User: The target is peptide-methionine (S)-S-oxide reductase from Flavobacterium: MDTTIKKAGFGGGCHWCTEAVFASLKGVVSVAQGWIAGSGENDSFSEGVVIEYDTQTINLQTLIAVHLYTHSATSLHSMRGKYRSAIYTFNDEDIALGESAIAELQNNFEDAIITKVLPFSEFTLSKEEQLNYYYSDTQRPFCETYINPKLRVILKQFADVADDAKLQHLKSMRYI

The starting nanobody is: EVQLVESGGGLVQAGGSLRLSCVASGIDLEFDVMAWYRQPPGNERDWVATIRDEYIVYADSVKGRFTVSRDNAKNTLYLQMNSLEPEDTATYYCWDEIRNIWGQGTLVTVSS

Backbone model:
Amino acid sequence: MDTTIKKAGFGGGCHWCTEAVFASLKGVVSVAQGWIAGSGENDSFSEGVVIEYDTQTINLQTLIAVHLYTHSATSLHSMRGKYRSAIYTFNDEDIALGESAIAELQNNFEDAIITKVLPFSEFTLSKEEQLNYYYSDTQRPFCETYINPKLRVILKQFADVADDAKLQHLKSMRYI
Amino acid sequence: EVQLVESGGGLVQAGGSLRLSCVASGIDLEFDVMAWYRQPPGNERDWVATIRDEYIVYADSVKGRFTVSRDNAKNTLYLQMNSLEPEDTATYYCWDEIRNIWGQGTLVTVSS
Repeated sequence: MDTTIKKAGFGGGCHWCTEAVFASLKGVVSVAQGWIAGSGENDSFSEGVVIEYDTQTINLQTLIAVHLYTHSATSLHSMRGKYRSAIYTFNDEDIALGESAIAELQNNFEDAIITKVLPFSEFTLSKEEQLNYYYSDTQRPFCETYINPKLRVILKQFADVADDAKLQHLKSMRYI
Repeated sequence: EVQLVESGGGLVQAGGSLRLSCVASGIDLEFDVMAWYRQPPGNERDWVATIRDEYIVYADSVKGRFTVSRDNAKNTLYLQMNSLEPEDTATYYCWDEIRNIWGQGTLVTVSS
């Protein structure tokens, strides 16, 4: 129906966490969870997602801001081969937009943002039993410890794009 | 076929230590979420800890005393239990969260 749907890829933490973050945003119409590769030095597979989003509801700059605030975007920790911190672009215009968005956000971070803007190369979808991990059971200890804090960032700092229906269970937990 | 086999249980004095093992076959633990549960005599199973890669979560009752680790080369999950208390007496199970597969359990008895 609408030709304003675009793709973007994201990596930087476990792909269950990343899946949950983007699945919780208005305007994100699909989230594919798996392994994603860039080009050149970044051509190895790393955990990530490919999303489709409605540009009339949410833009790439907002998606990048959400990503930077919901993973350790300033840390070059030893697991970066498995959890490469990146935004994967499907066209040349988004490269410039992505680099500009990171530059504009840098003042909000005490340390240098290490997240890369990379041209997309390849994606491998996770096995069916691993998909939709968070929303298949939000009460799992992993979800409570590692995913819910990220989703609370969305509710606090990105309320205008938060999918309130999907996040209802965290709103009632505010009373604790 | 996927199988989980726990071992290392036994009788130990309060304040002592034990290390439990869970050997997996038919799956690769490196790409999975694994957990330890325990069932005290006459009670329901209680969650103990969960591990995925470097992401580890402990129940409050065992935090600081128990450590989960994994040896991918041996396809084995470990639970190091220190400073054991009589309340830690239970049958301990490993669990594959993704496939909902349980081991047979190994009994730990902590005497006072």

Expert: Every structure and binding effect discussed here is computed, not measured.

User: Numbering each chain sequentially, would changing the binder's Val33 to Ala hurt its grip?

Expert: No, it is predicted to improve it, and this variant becomes the template, the best design so far. Either side chain in CDR1 rests against target Trp16, and binder Arg52 gains contact with target Cys14. The smaller alanine may let its neighbours settle closer.

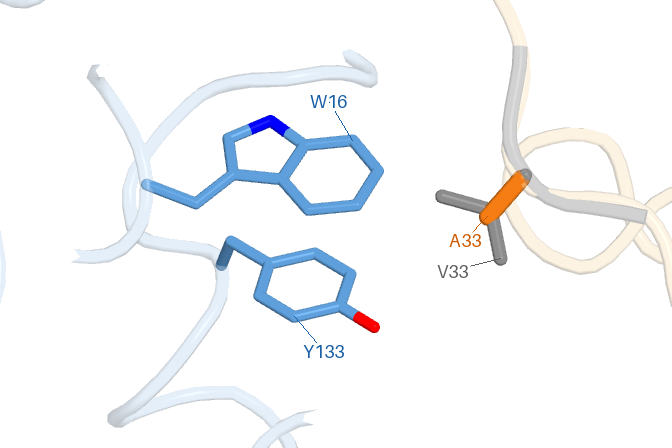
Val33 to Ala beside target Trp16 and Tyr133, with the old side chain gray, the new one orange and target residues blue. These views use one predicted model apiece and draw its polar contacts as dashes; some don't hold up in repeat predictions, and the text doesn't count them.

User: Would the binder bind better or worse after Ile56 to Val?

Expert: Neither, predicted binding is similar, so the template stays. This CDR2 residue hydrogen-bonds to target Tyr146 through its backbone, which valine does too. A new salt bridge between binder Glu30 and target Lys82 brings no evident benefit.

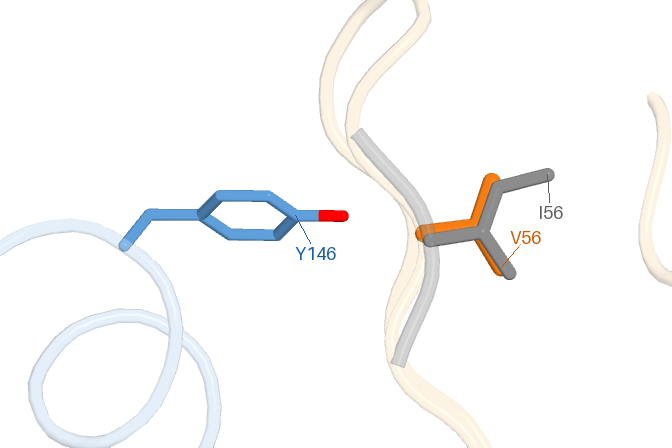
Ile56 to Val beside target Tyr146.

User: Would ordering Arg52 to Ile give me a better binder?

Expert: No, an equivalent one by prediction, so arginine stays. In CDR2, it touches target Cys14, Trp16 and Phe142, hydrogen-bonds to His15 and pairs with Glu47. Isoleucine touches only the rings of Trp16, Tyr133 and Phe142, and binder Tyr55 loses its hydrogen bond to the target's Cys14 backbone. Nonpolar packing may offset those losses.

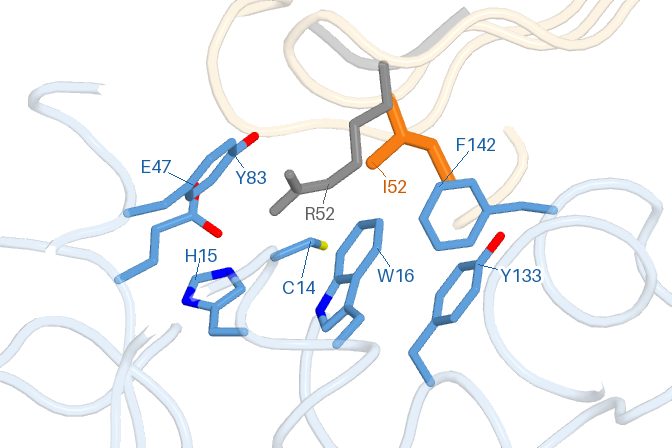
Arg52 to Ile among target His15, Trp16, Glu47, Tyr133 and Phe142.

User: Would Ile98 to Asn hurt the binder's grip?

Expert: No, the modelled grip improves, and Asn98 joins the template. This CDR3 isoleucine lies against target Trp16, Glu129, Gln130 and Tyr133. Asparagine keeps the Trp16 contact and hydrogen-bonds to the Glu129 backbone, suggesting that a well-placed amide suits this helical patch better than bulk.

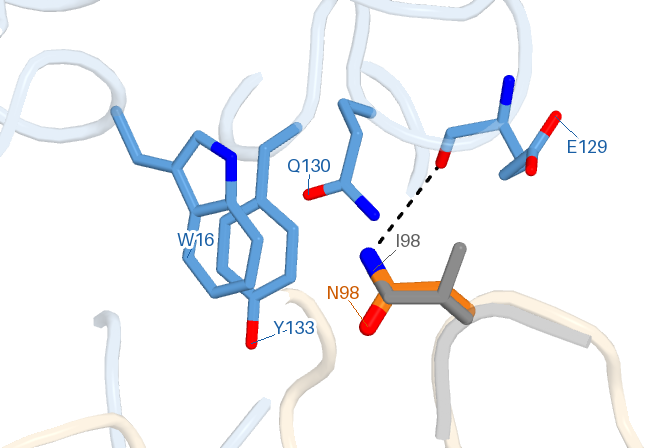
Ile98 to Asn with target Trp16, Glu129, Gln130 and Tyr133.

User: Would binding be better or worse after Arg52 to Leu?

Expert: Far worse, the prediction says, so the template stands. Leucine meets target Trp16, Tyr133 and Phe142 but gives up Cys14, His15 and Glu47. Binder Tyr55 loses its hydrogen bond and binder Val57 leaves target Pro141, although binder Glu54 gains a salt bridge to target Lys82. The tolerated isoleucine has the same direct contacts on an earlier template, so those alone don't explain the drop.

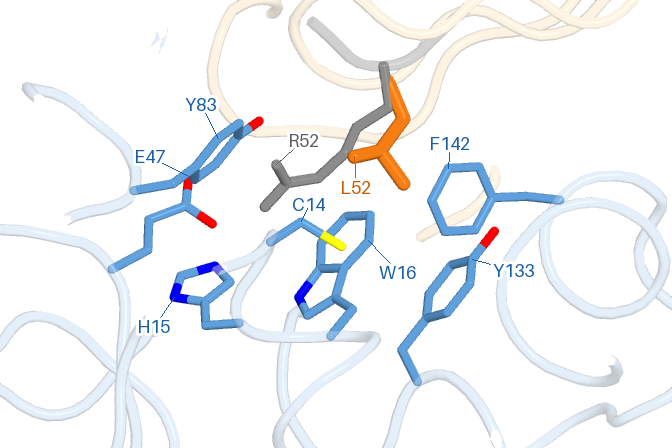
Arg52 to Leu among target His15, Trp16, Glu47, Tyr133 and Phe142.

User: Would ordering Arg99 to Asp give me a better binder than I have now?

Expert: No, a much worse one is expected, so it is set aside. Arg99 in CDR3 forms a salt bridge with target Glu129, despite sitting near the positive target Lys127. Aspartate might repel Glu129, but the variant has no reliable placement to confirm that.

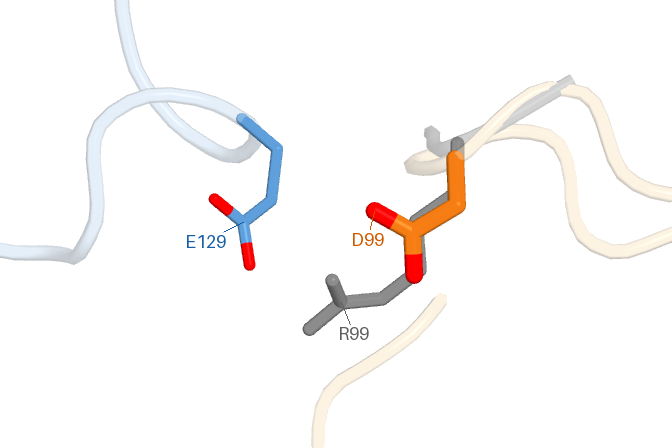
Arg99 to Asp, laid onto the template's pose, beside target Glu129.

User: Would Arg52 to Asn hurt the grip?

Expert: Yes, it greatly weakens predicted binding, and arginine stays. No dependable bound structure emerges, so the new contacts are unknown. Asparagine plausibly offers neither arginine's reach toward target His15 and Glu47 nor isoleucine's nonpolar surface.

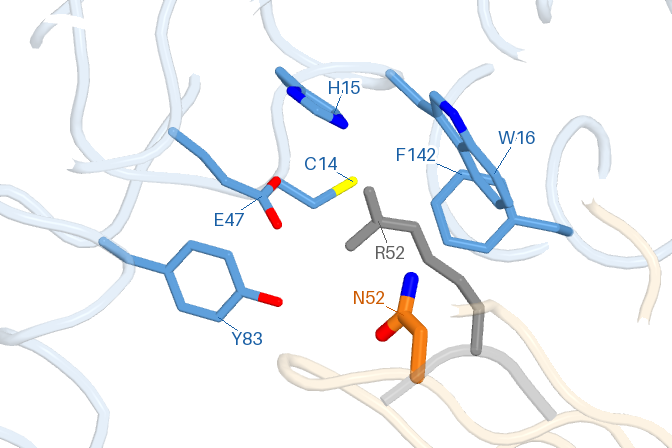
Arg52 to Asn with target Cys14, His15, Trp16 and Glu47.

User: Would it bind better or worse with both Phe31 to Leu and Arg52 to His?

Expert: Much worse, as modelled, and neither is kept. In CDR1, Leu31 retains the backbone hydrogen bond to target Gln130 but loses phenylalanine's contact with target Trp35. His52 touches target Trp16 and Phe142 without reaching Cys14, His15 or Glu47, and binder Tyr55 again loses its hydrogen bond. This trial cannot divide the blame.

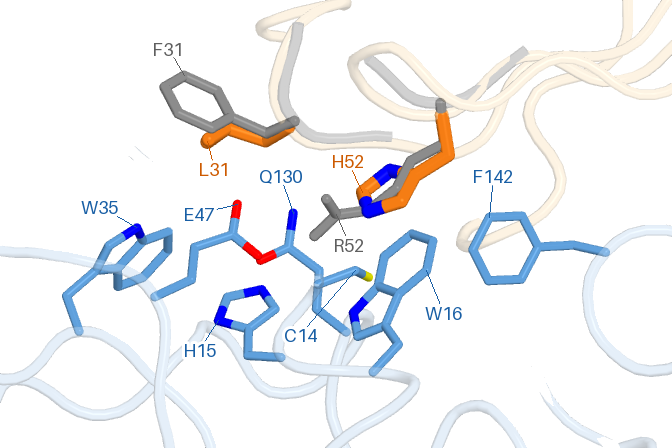
Phe31 to Leu and Arg52 to His with target His15, Trp16, Trp35, Glu47 and Gln130.

User: Would ordering Asp53 to Gly get me a better binder?

Expert: No, the prediction is an equivalent binder, leaving the template unchanged. This CDR2 aspartate pairs with target Lys82 and hydrogen-bonds to Tyr83, but lies near the target's negative Glu47. Glycine makes no lasting contact, so lost attraction and relieved repulsion may cancel.

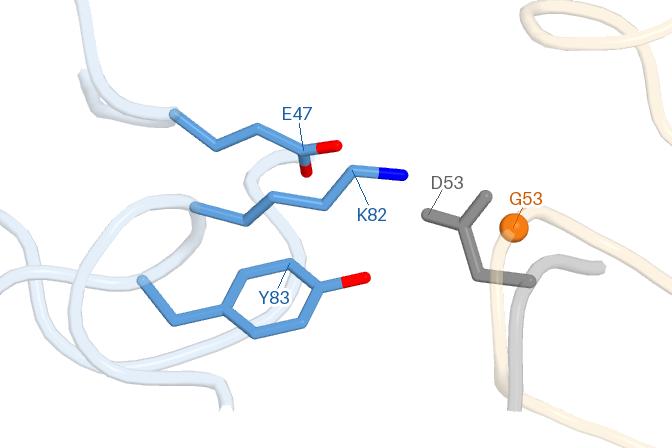
Asp53 to Gly near target Glu47, Lys82 and Tyr83.

User: Would Tyr55 to Gln with Ile56 to Leu hurt the grip?

Expert: Yes, binding is expected to weaken, so both are dropped. Tyr55 in CDR2 nestles against target Cys14, Tyr83, Phe142 and Tyr146 and hydrogen-bonds to the Cys14 backbone. Glutamine keeps only Phe142 and Tyr146, while Leu56 preserves its backbone bond to Tyr146. Poorer filling of this aromatic patch is a plausible cause, though neither substitution is isolated.

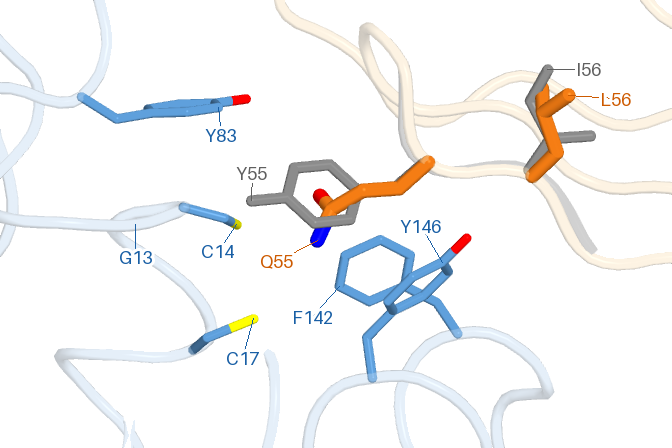
Tyr55 to Gln and Ile56 to Leu with target Cys14, Tyr83, Phe142 and Tyr146.

User: Is binding better or worse after Phe31 to Thr?

Expert: Neither, computed binding is about the same, and Phe31 stays. Threonine loses target Trp35 but adds a side-chain hydrogen bond to target Gln130 alongside the backbone one, apparently an even trade.

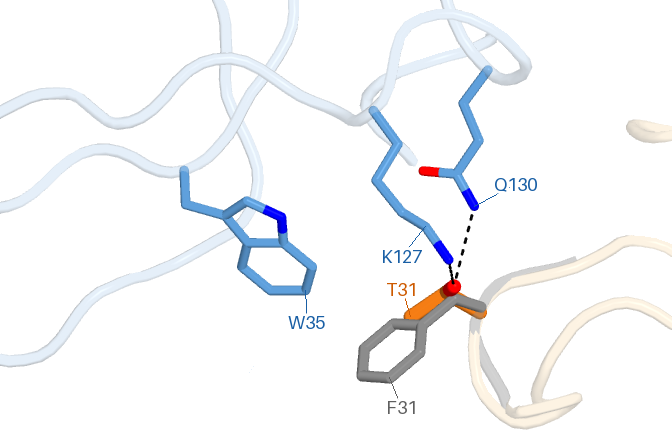
Phe31 to Thr near target Trp35, Lys127 and Gln130.

User: Would ordering Asp53 to Leu with Glu97 to Asp give me a better binder?

Expert: Yes, a better one is predicted, and both enter the template. Leu53 only grazes target Glu47, Lys82 and Tyr83, giving up aspartate's polar bonds and its charge conflict. In CDR3, Asp97 keeps glutamate's hydrogen bond to target Tyr133 and its packing against Tyr133 and Arg140, and adds a salt bridge to Arg140. Binder Ala33 also reaches Tyr133. Better charge matching could explain the gain, through either substitution or both.

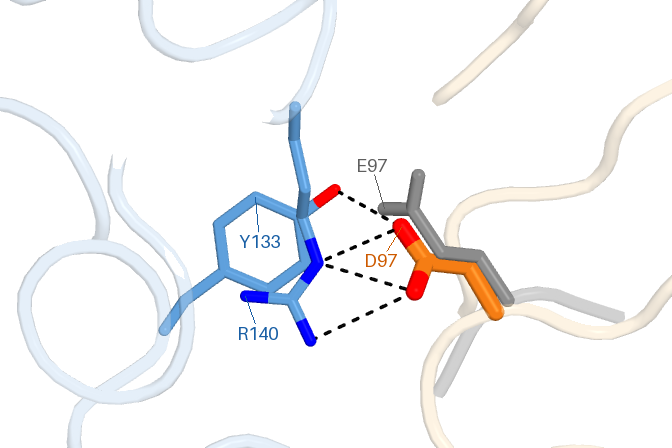
Glu97 to Asp beside target Tyr133 and Arg140.

User: Would Arg52 to Gly with Asp97 to Lys hurt the grip?

Expert: Yes, predicted binding falls sharply, and neither is kept. The variant cannot be placed with confidence. Glycine has no side chain to offer target His15 or Glu47, and lysine would bring positive charge toward target Arg140, so either could contribute.

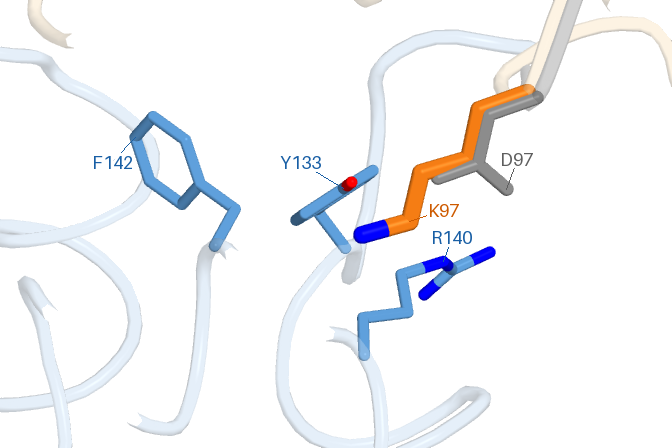
Asp97 to Lys, laid onto the template's pose, with target Tyr133, Arg140 and Phe142.

User: Would it bind better or worse after Tyr55 to Met and Arg99 to Lys?

Expert: Better, by prediction, and the template takes both. Met55 keeps target Cys14, Phe142 and Tyr146, losing Tyr83 and tyrosine's hydrogen bond. Lys99 retains the salt bridge to target Glu129, with less packing there and no close approach to target Lys127. Binder Leu53 now rests against target Lys82. A flexible nonpolar fit or reduced repulsion may help, but the trial doesn't separate them.

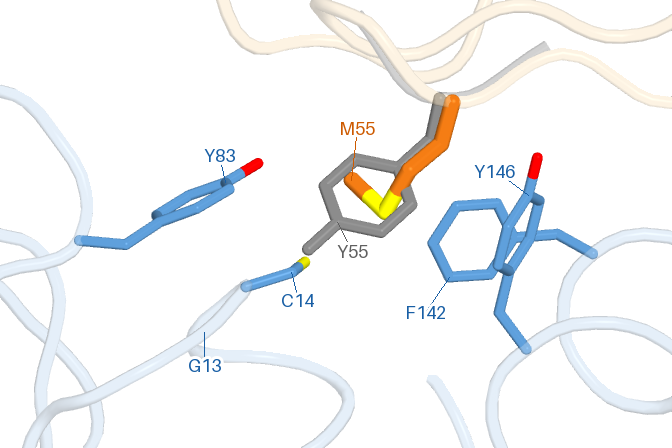
Tyr55 to Met among target Cys14, Tyr83, Phe142 and Tyr146.

User: Would ordering Asp97 to Asn with Asn98 to Pro improve on what I have?

Expert: No, the modelled binder is far worse, so the template holds. With no trustworthy bound structure, the cause is uncertain. Asn97 lacks the charge that pairs with target Arg140, while Pro98 cannot donate a hydrogen bond to the target's Glu129 backbone and may distort CDR3.

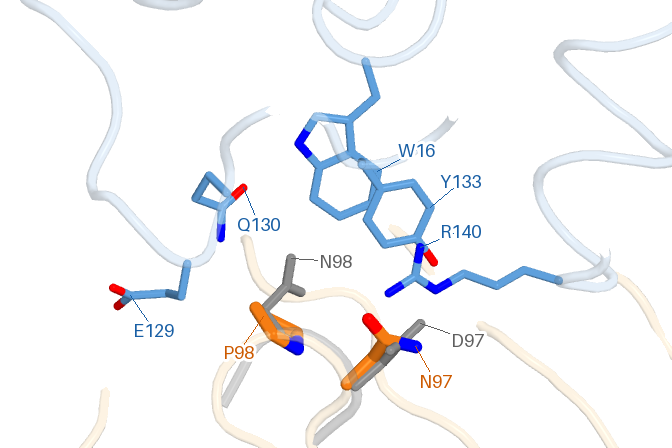
Asp97 to Asn and Asn98 to Pro, laid onto the template's pose, with target Trp16, Glu129, Tyr133 and Arg140.

User: Would Arg52 to Gln hurt the grip?

Expert: Yes, a large loss is predicted, and arginine stays. Glutamine is shorter and neutral, so it cannot reproduce the salt bridge to target Glu47, and it may suit the nearby rings less than isoleucine does. That is inference, since the variant finds no convincing position on the target.

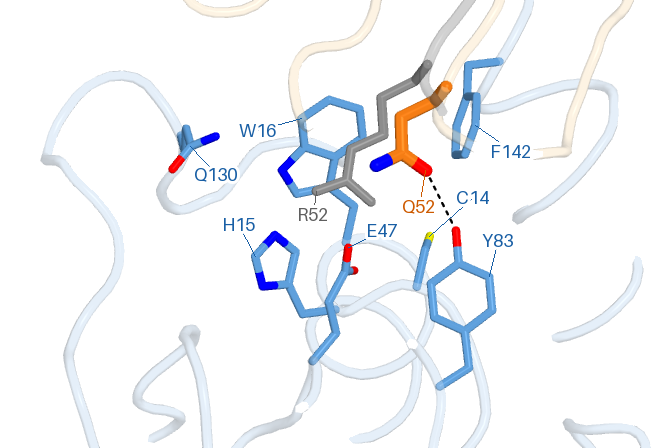
Arg52 to Gln with target His15, Trp16, Glu47 and Phe142.

User: Which design is best overall?

Expert: The current template, which is predicted to bind far better than the start. It carries Val33 to Ala, Asp53 to Leu, Tyr55 to Met, Glu97 to Asp, Ile98 to Asn and Arg99 to Lys: EVQLVESGGGLVQAGGSLRLSCVASGIDLEFDAMAWYRQPPGNERDWVATIRLEMIVYADSVKGRFTVSRDNAKNTLYLQMNSLEPEDTATYYCWDDNKNIWGQGTLVTVSS

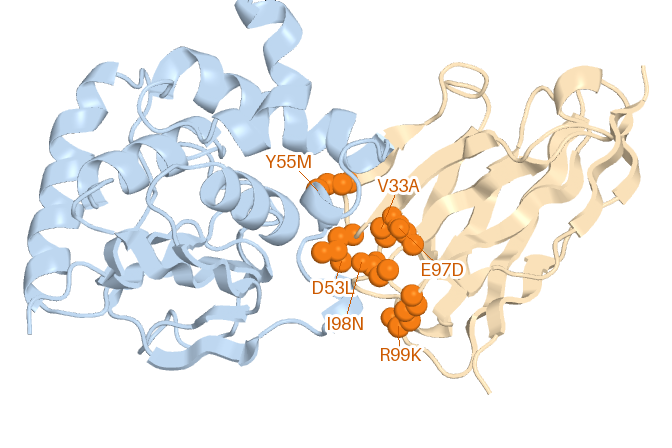
The whole final complex, with the target pale blue, the binder pale orange and side chains that differ from the start as orange spheres.

User: What does this target want from a binder?

Expert: The predictions favor packing around target Trp16, Tyr133, Phe142 and Tyr146, bordered by matched charges. Binder Arg52 supplies both, lying on Trp16 and Phe142 while bonding to target His15 and Glu47. Only isoleucine matches it, on an earlier template. A small side chain at binder position 33 and a hydrogen-bonding asparagine at 98 each help individually.

Paired substitutions support nonpolar Leu53 and Met55 in the binder, a short acid at 97 facing target Arg140, and lysine at 99 facing target Glu129. Binder framework Trp47 and CDR2 Val57 cover target Pro141, though neither is varied. Binder position 56 works through its backbone, and 31 accepts phenylalanine or threonine.

The predictions argue against leucine, asparagine or glutamine at binder position 52 and aspartate at 99. On the weaker evidence of pairs, they also disfavor histidine or glycine at 52, glutamine at 55, losing the negative charge at 97, and proline at 98.